# Shaping a minibinder against an ArnR1-like winged helix-turn-helix protein

A tyrosine near the end of the target's chain stood out in this site, with one face of the starting binder's third helix gathered around its ring. The target was an ArnR1-like winged helix-turn-helix domain-containing protein from Sulfuracidifex, possibly just one domain of it.

Target sequence: MNRCRHDIVMDILISIKNGRRKITEICTSSNLPVDRGKKILDEMCRQGLVLNVNGEFRLSSKGYSWLEIYNMVEQYLTGGDEV

Starting 94-residue minibinder: SEEEEEEEEELEGMTEEEKRERLEELARRIERLIEEAERYDSERMRRVRRALEFLLRIVRRMLKNGEGIDGYLILFLEKLVDRVERRMREVIAQ

Computed backbone of the complex, before any changes:
């Protein structure tokens, strides 16, 4: 898979935003092997993007903020002259 | 990837002044992209320009606030600019 790491980070943030909480759900939704997904999630926790509460992952306020920036850019690029 | 791991390690070791300089470079890059986008008068290019202007406001706010600069956020913004530039190139090629 040739997604850059930042694409993978955004896929994980979106997965958690959409209600995935556990490592296997997040990895399946993000198309990742569990071993790699665990490493990336640990790094995202260290960066303060994600919180791990007893194996359930949640977005931090920082994670929500990054996702909002990403979504605004996508909205501009895809013709979001509506909302 | 090995390149992305090296970028993260470099950012972790940067001083606040080095991070500021990198943000200033990113702002100049975005300004150049906006200038190039203004050469085209299409709705798709106007969308590209709006995305670039949004990112430029974020970078300028980070530079103005004087609070500690998050190196991971710098890298994230650089990758978003890469993404918008790719879209700009696609629009130009049509």

Every structure and effect here came from comparing computed predictions, and nothing was measured. Each candidate was made by changing the template, meaning the best binder up to that point.

## 1. E12W+F54W

The binder's Glu12 formed a salt bridge with target Arg46, while Phe54, on helix 3, lay across target Ile69, Met72, Val73 and Tyr76. Per the model, these changes probably lowered affinity. Trp12 found no steady partner, and Trp54 kept only Met72 and Tyr76, suggesting that the larger ring fitted this hydrophobic patch poorly.

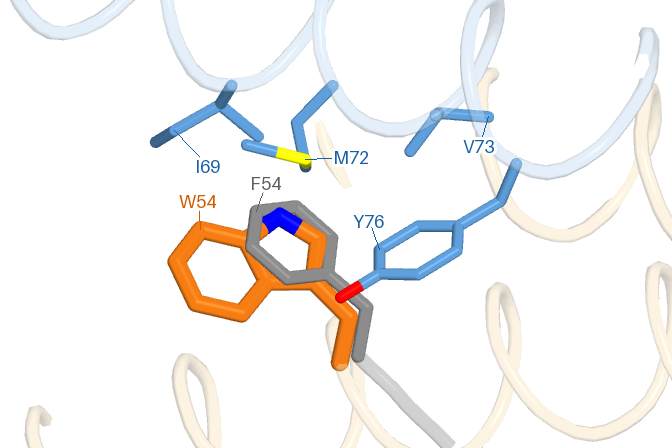
F54W, with the old side chain gray, the new one orange, and target Ile69, Met72, Val73 and Tyr76 blue. In every panel, a dashed line is a polar contact in that particular model; the text goes by what most predictions agree on, which may be fewer bonds.

## 2. R50F+A51F+F54I

Binder Arg50, Ala51 and Phe54 all touched target Tyr76. The predicted result for binding was a large loss relative to the template. No reliable placement emerged, so crowding by two new rings was only a possible explanation.

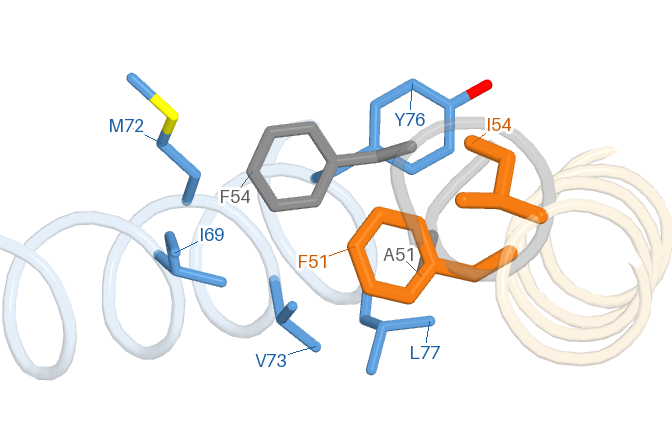
A51F+F54I beside target Ile69, Val73 and Tyr76.

## 3. R47K+K79E

Binder Arg47 rested against target Tyr76, Leu77 and Gly79, and binder Lys79 against target His6. The computed consequence was preserved binding, and the template stayed. Lys47 kept only Gly79, while Glu79 touched target Cys4 and His6. Position 79 apparently did not require a positive charge.

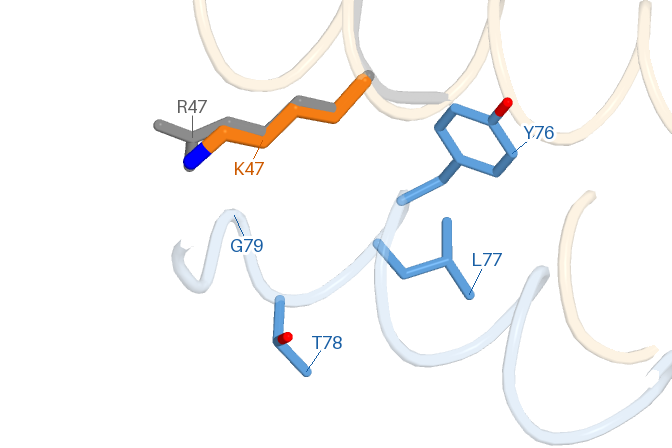
R47K beside target Tyr76 through Gly79.

## 4. A51T+L75T

Binder Ala51 sat against target Tyr76, and Leu75, on helix 4, against target His6. By the model's reckoning, this candidate bound more weakly than the template. Thr51 added target Val73 and Leu77, but Thr75 lost steady contact. A polar group among hydrophobic neighbours or the missing leucine could have been responsible.

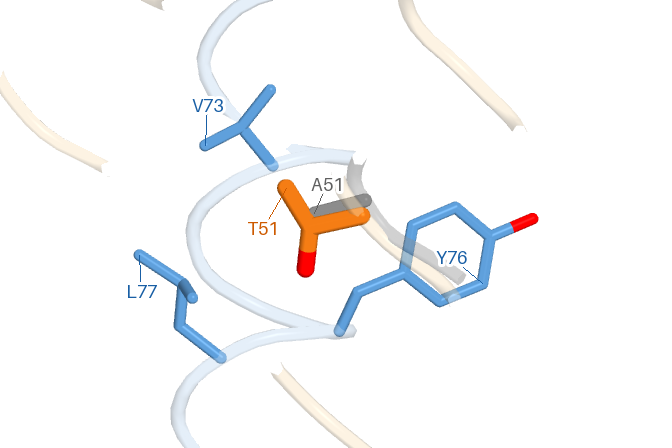
A51T with target Val73, Tyr76 and Leu77.

## 5. A51K+K79E

Binder Ala51 and Lys79 leaned on target Tyr76 and His6, respectively. With these changes, the binder was expected to hold less strongly. It docked differently, with Lys51 on Tyr76 and Glu79 disengaged. Since K79E had been tolerated in candidate 3, the long, charged Lys51 was the likelier cause.

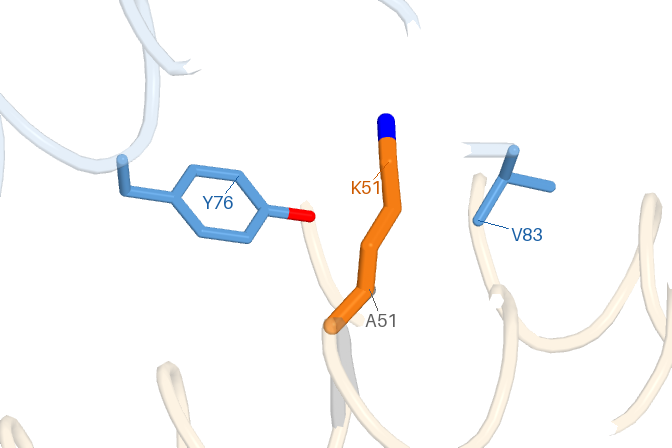
A51K near target Tyr76 and Val83, with the old binder laid onto the new pose.

## 6. Y72W+R83Y

On helix 4, Tyr72 hydrogen-bonded to target Arg46 and touched Gln47 and Trp66, while binder Arg83 paired with target Glu74. The model indicated that affinity probably fell. Trp72 kept the packing without the hydrogen bond; Tyr83 hydrogen-bonded to Glu74 and touched target Leu77. Giving up the salt bridge may have been costly.

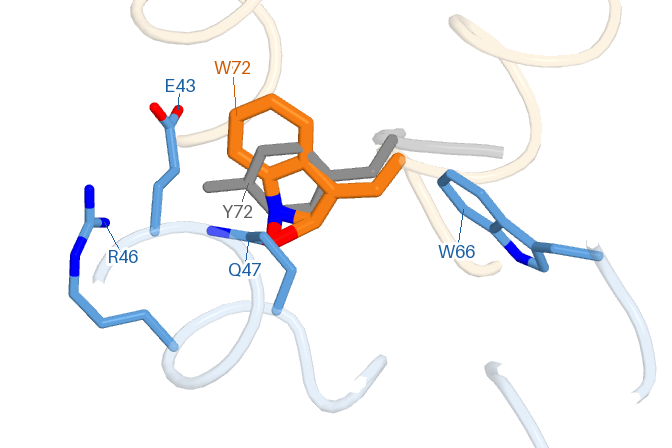
Y72W with target Arg46, Gln47 and Trp66.

## 7. E8R+Y72D+F76P

Binder Glu8 paired with target Arg5, Tyr72 engaged target Arg46, Gln47 and Trp66, and Phe76 nestled among target Met10, Trp66 and Ile69. Modelled binding showed a loss against the template. Arg8 paired with target Glu43 but faced the like charges of Arg5 and Arg46. Asp72 paired with target Lys62, and Pro76 kept only Trp66. Repulsion, thinner packing and a helix-straining proline plausibly outweighed the new salt bridges.

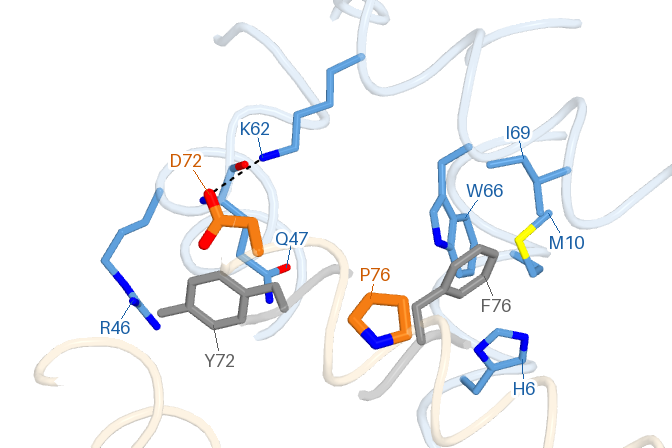
Y72D+F76P with target Met10, Gln47, Lys62, Trp66 and Ile69.

## 8. R47K+L55Y+K79G

Binder Arg47 lay along target Tyr76, Leu77 and Gly79, Leu55 met target Val73, and Lys79 met target His6. The predicted consequence was greatly weakened binding, and the binder could not be placed with confidence. R47K had been tolerated earlier, which pointed toward the bulky Tyr55 or the helix-loosening glycine.

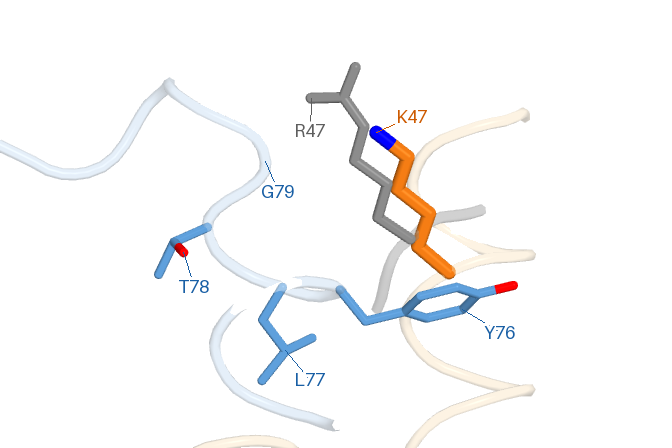
R47K near target Tyr76, Leu77, Thr78 and Gly79.

## 9. R47S+A51D+R87E

Binder Arg47 and Ala51 flanked target Tyr76, and Arg87 hydrogen-bonded to the backbone of target Leu77. The model judged this a far weaker binder than the template. Its pose was uncertain, though adding negative charge beside a hydrophobic patch and the target's acidic tail may have hurt.

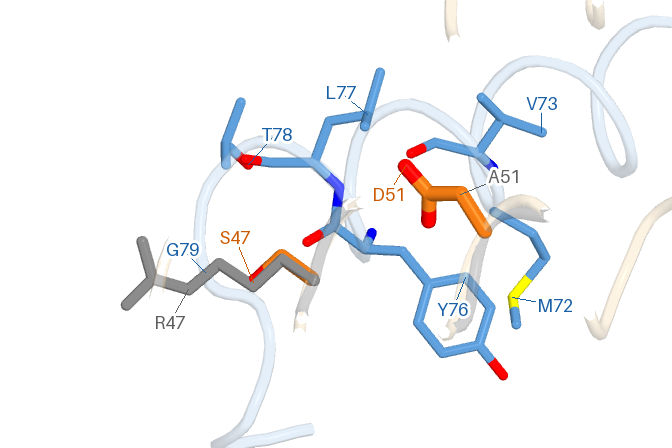
R47S+A51D near target Tyr76 and Leu77, with the candidate laid onto the template's pose.

## 10. E5D+F54L

Glu5, on binder helix 1, had no steady partner, whereas Phe54 spanned target Ile69, Met72, Val73 and Tyr76. So changed, the binder was predicted to hold about as strongly, and the template stayed. Asp5 gained a salt bridge with target Arg5, while Leu54 kept Met72 and Tyr76. Perhaps leucine sufficed, or the new bridge offset lost packing.

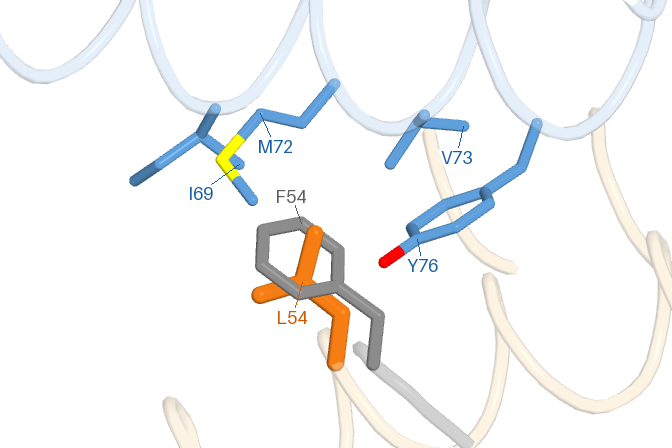
F54L with target Ile69, Met72, Val73 and Tyr76.

## 11. L73A+K79N+V84H

Along helix 4, Leu73, Lys79 and Val84 touched target Trp66, His6 and Leu77, respectively. Per the model, affinity probably dropped sharply. All those contacts survived and His84 added target Val73, so the contacts explained little. Possibly the polar histidine disturbed its surroundings, as binder Arg87 lost its hydrogen bond to Leu77.

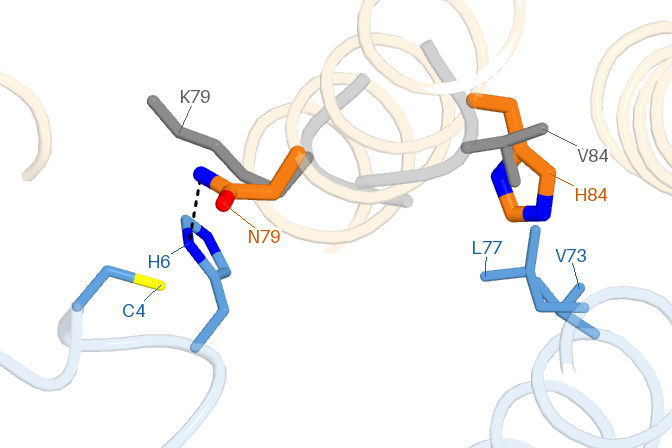
V84H+K79N with target Cys4, His6, Val73 and Leu77.

## 12. E8Y+A51W+F76I

Binder Glu8 paired with target Arg5, Ala51 abutted target Tyr76, and Phe76 covered target Met10, Trp66 and Ile69. Computed binding came out far below the template's. No dependable pose was found, but tryptophan may have overfilled the alanine's space, and isoleucine may have underfilled the phenylalanine's.

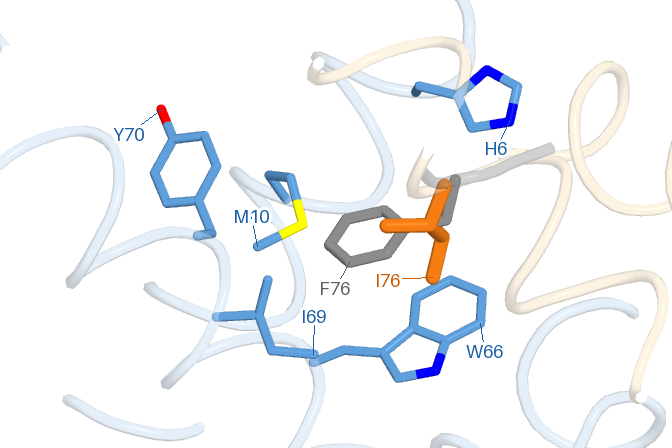
F76I near target Met10, Trp66 and Ile69, with the candidate laid onto the template's pose.

## 13. I58M+D70E+R83V

Binder Ile58 touched target Ile69, while loop residue Asp70 and helix 4's Arg83 formed salt bridges with target Lys62 and Glu74. The modelled consequence was much weaker binding. The binder shifted, with Met58 and Glu70 keeping their partners and Val83 merely grazing target Leu77. As in candidate 6, the lost Glu74 bridge was a suspect.

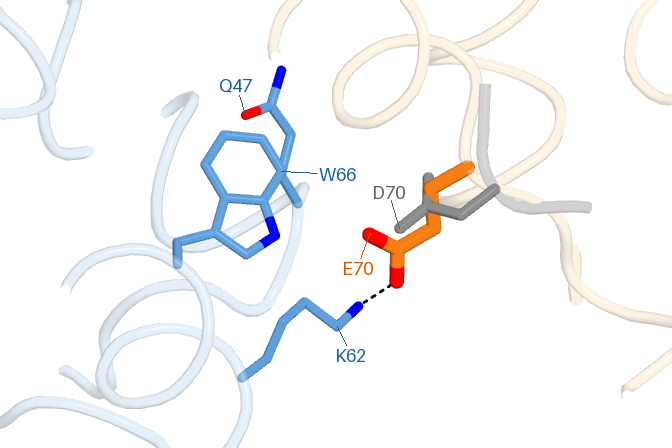
D70E with target Gln47, Lys62 and Trp66.

## 14. E8A+R47K

Binder Glu8 sat between target Arg5 and the like-charged Glu43; Arg47 touched target Tyr76, Leu77 and Gly79. By the model's reckoning, this candidate roughly matched the template, which stayed. Ala8 disengaged, and Lys47 touched Leu77 and hydrogen-bonded to the Gly79 backbone. Removing an attraction and a repulsion together may have evened out.

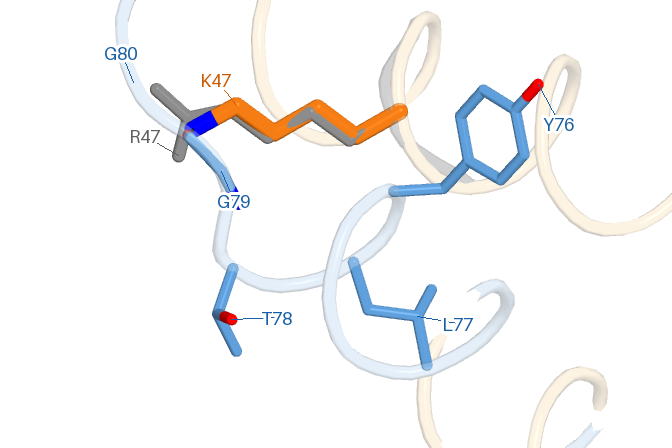
R47K alongside target Tyr76 through Gly80.

## 15. R50L+L73K

Binder Arg50 lay on target Tyr76, and Leu73 on target Trp66. With these changes, the binder was expected to hold more strongly, and it became the template. Both new residues kept those partners, and binder Arg47 also reached target Thr78. Leucine plausibly gave Tyr76 a better nonpolar cover, though neither change was tested alone. The bonds to target Arg46 disappeared, suggesting they were dispensable.

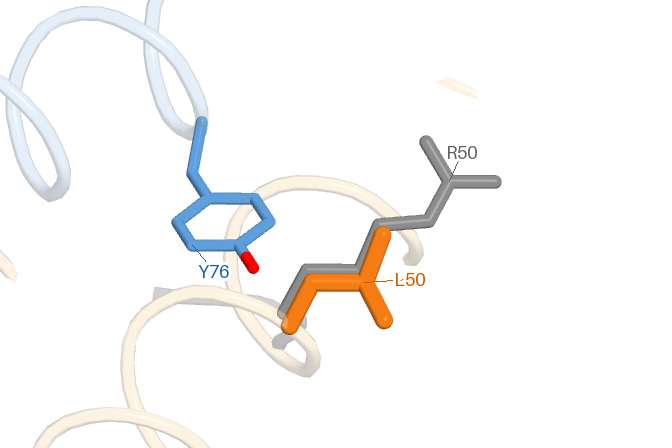
R50L against target Tyr76.

## 16. I30L+Y72H+K79Y

Ile30, on binder helix 2, had no steady target contact; Tyr72 touched target Gln47 and Trp66, and Lys79 only target His6. Per the model, these changes probably boosted affinity, and they were kept. Leu30 stayed out of contact and His72 retained both partners. Tyr79 packed against target Cys4, His6, Asp7 and Tyr70, hydrogen-bonding to Asp7. Binder Arg83 gained a salt bridge with Asp7 and a hydrogen bond to Tyr70, although Lys73 left Trp66. This network around the new ring and hydroxyl was a plausible explanation, but no change was isolated.

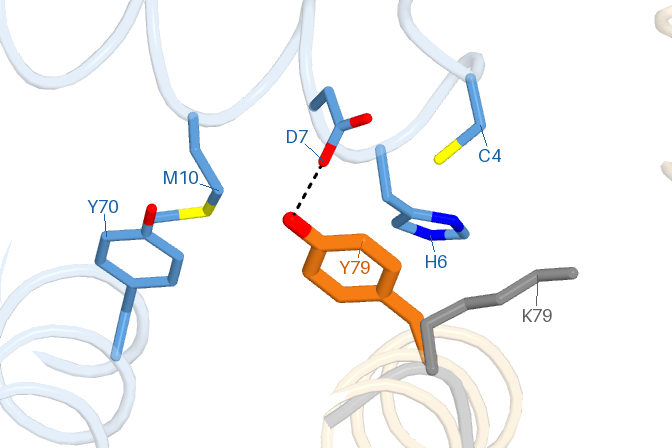
K79Y with target Cys4, His6, Asp7, Met10 and Tyr70.

## What this target wants from a binder

Candidate 16 was the best overall, carrying I30L+R50L+Y72H+L73K+K79Y. It was predicted to bind far better than the start, with a confidently modelled interface.

Final sequence: SEEEEEEEEELEGMTEEEKRERLEELARRLERLIEEAERYDSERMRRVRLALEFLLRIVRRMLKNGEGIDGHKILFLEYLVDRVERRMREVIAQ

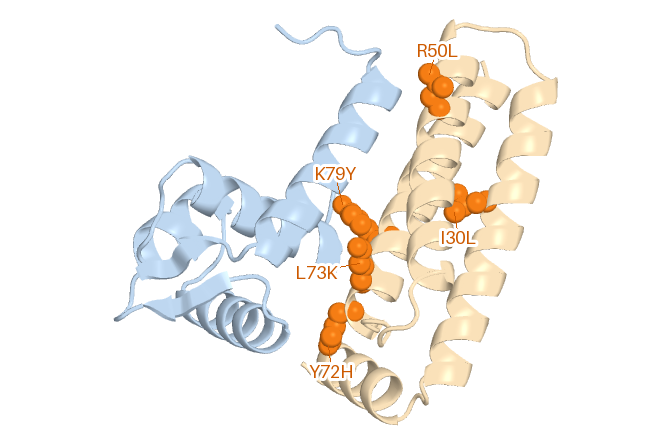
The final complex, with the target pale blue, the binder pale orange, and side chains that differ from the start as orange spheres.

The predictions favored a hydrophobic centre built from binder helices 3 and 4. Leu50, Ala51, Phe54, Leu55 and Ile58 covered the target face running from Ile69 to Leu77. Binder Phe76 sat among target Met10, Trp66 and Ile69, and Val84 against target Leu77.

Around that centre, they favored side chains that both pack and make polar bonds: tyrosine at 79 for target Asp7, arginine at 83 for Asp7, Tyr70 and Glu74, and arginines at 47 and 87 for the Leu77 backbone. Lysine was tolerated at 47, as were leucine at 54 and histidine at 72.

The predictions argued against enlarging Ala51, shrinking Phe76 or replacing Arg83, since every candidate that did so fared worse. Those changes always came with others, so each warning remains an inference.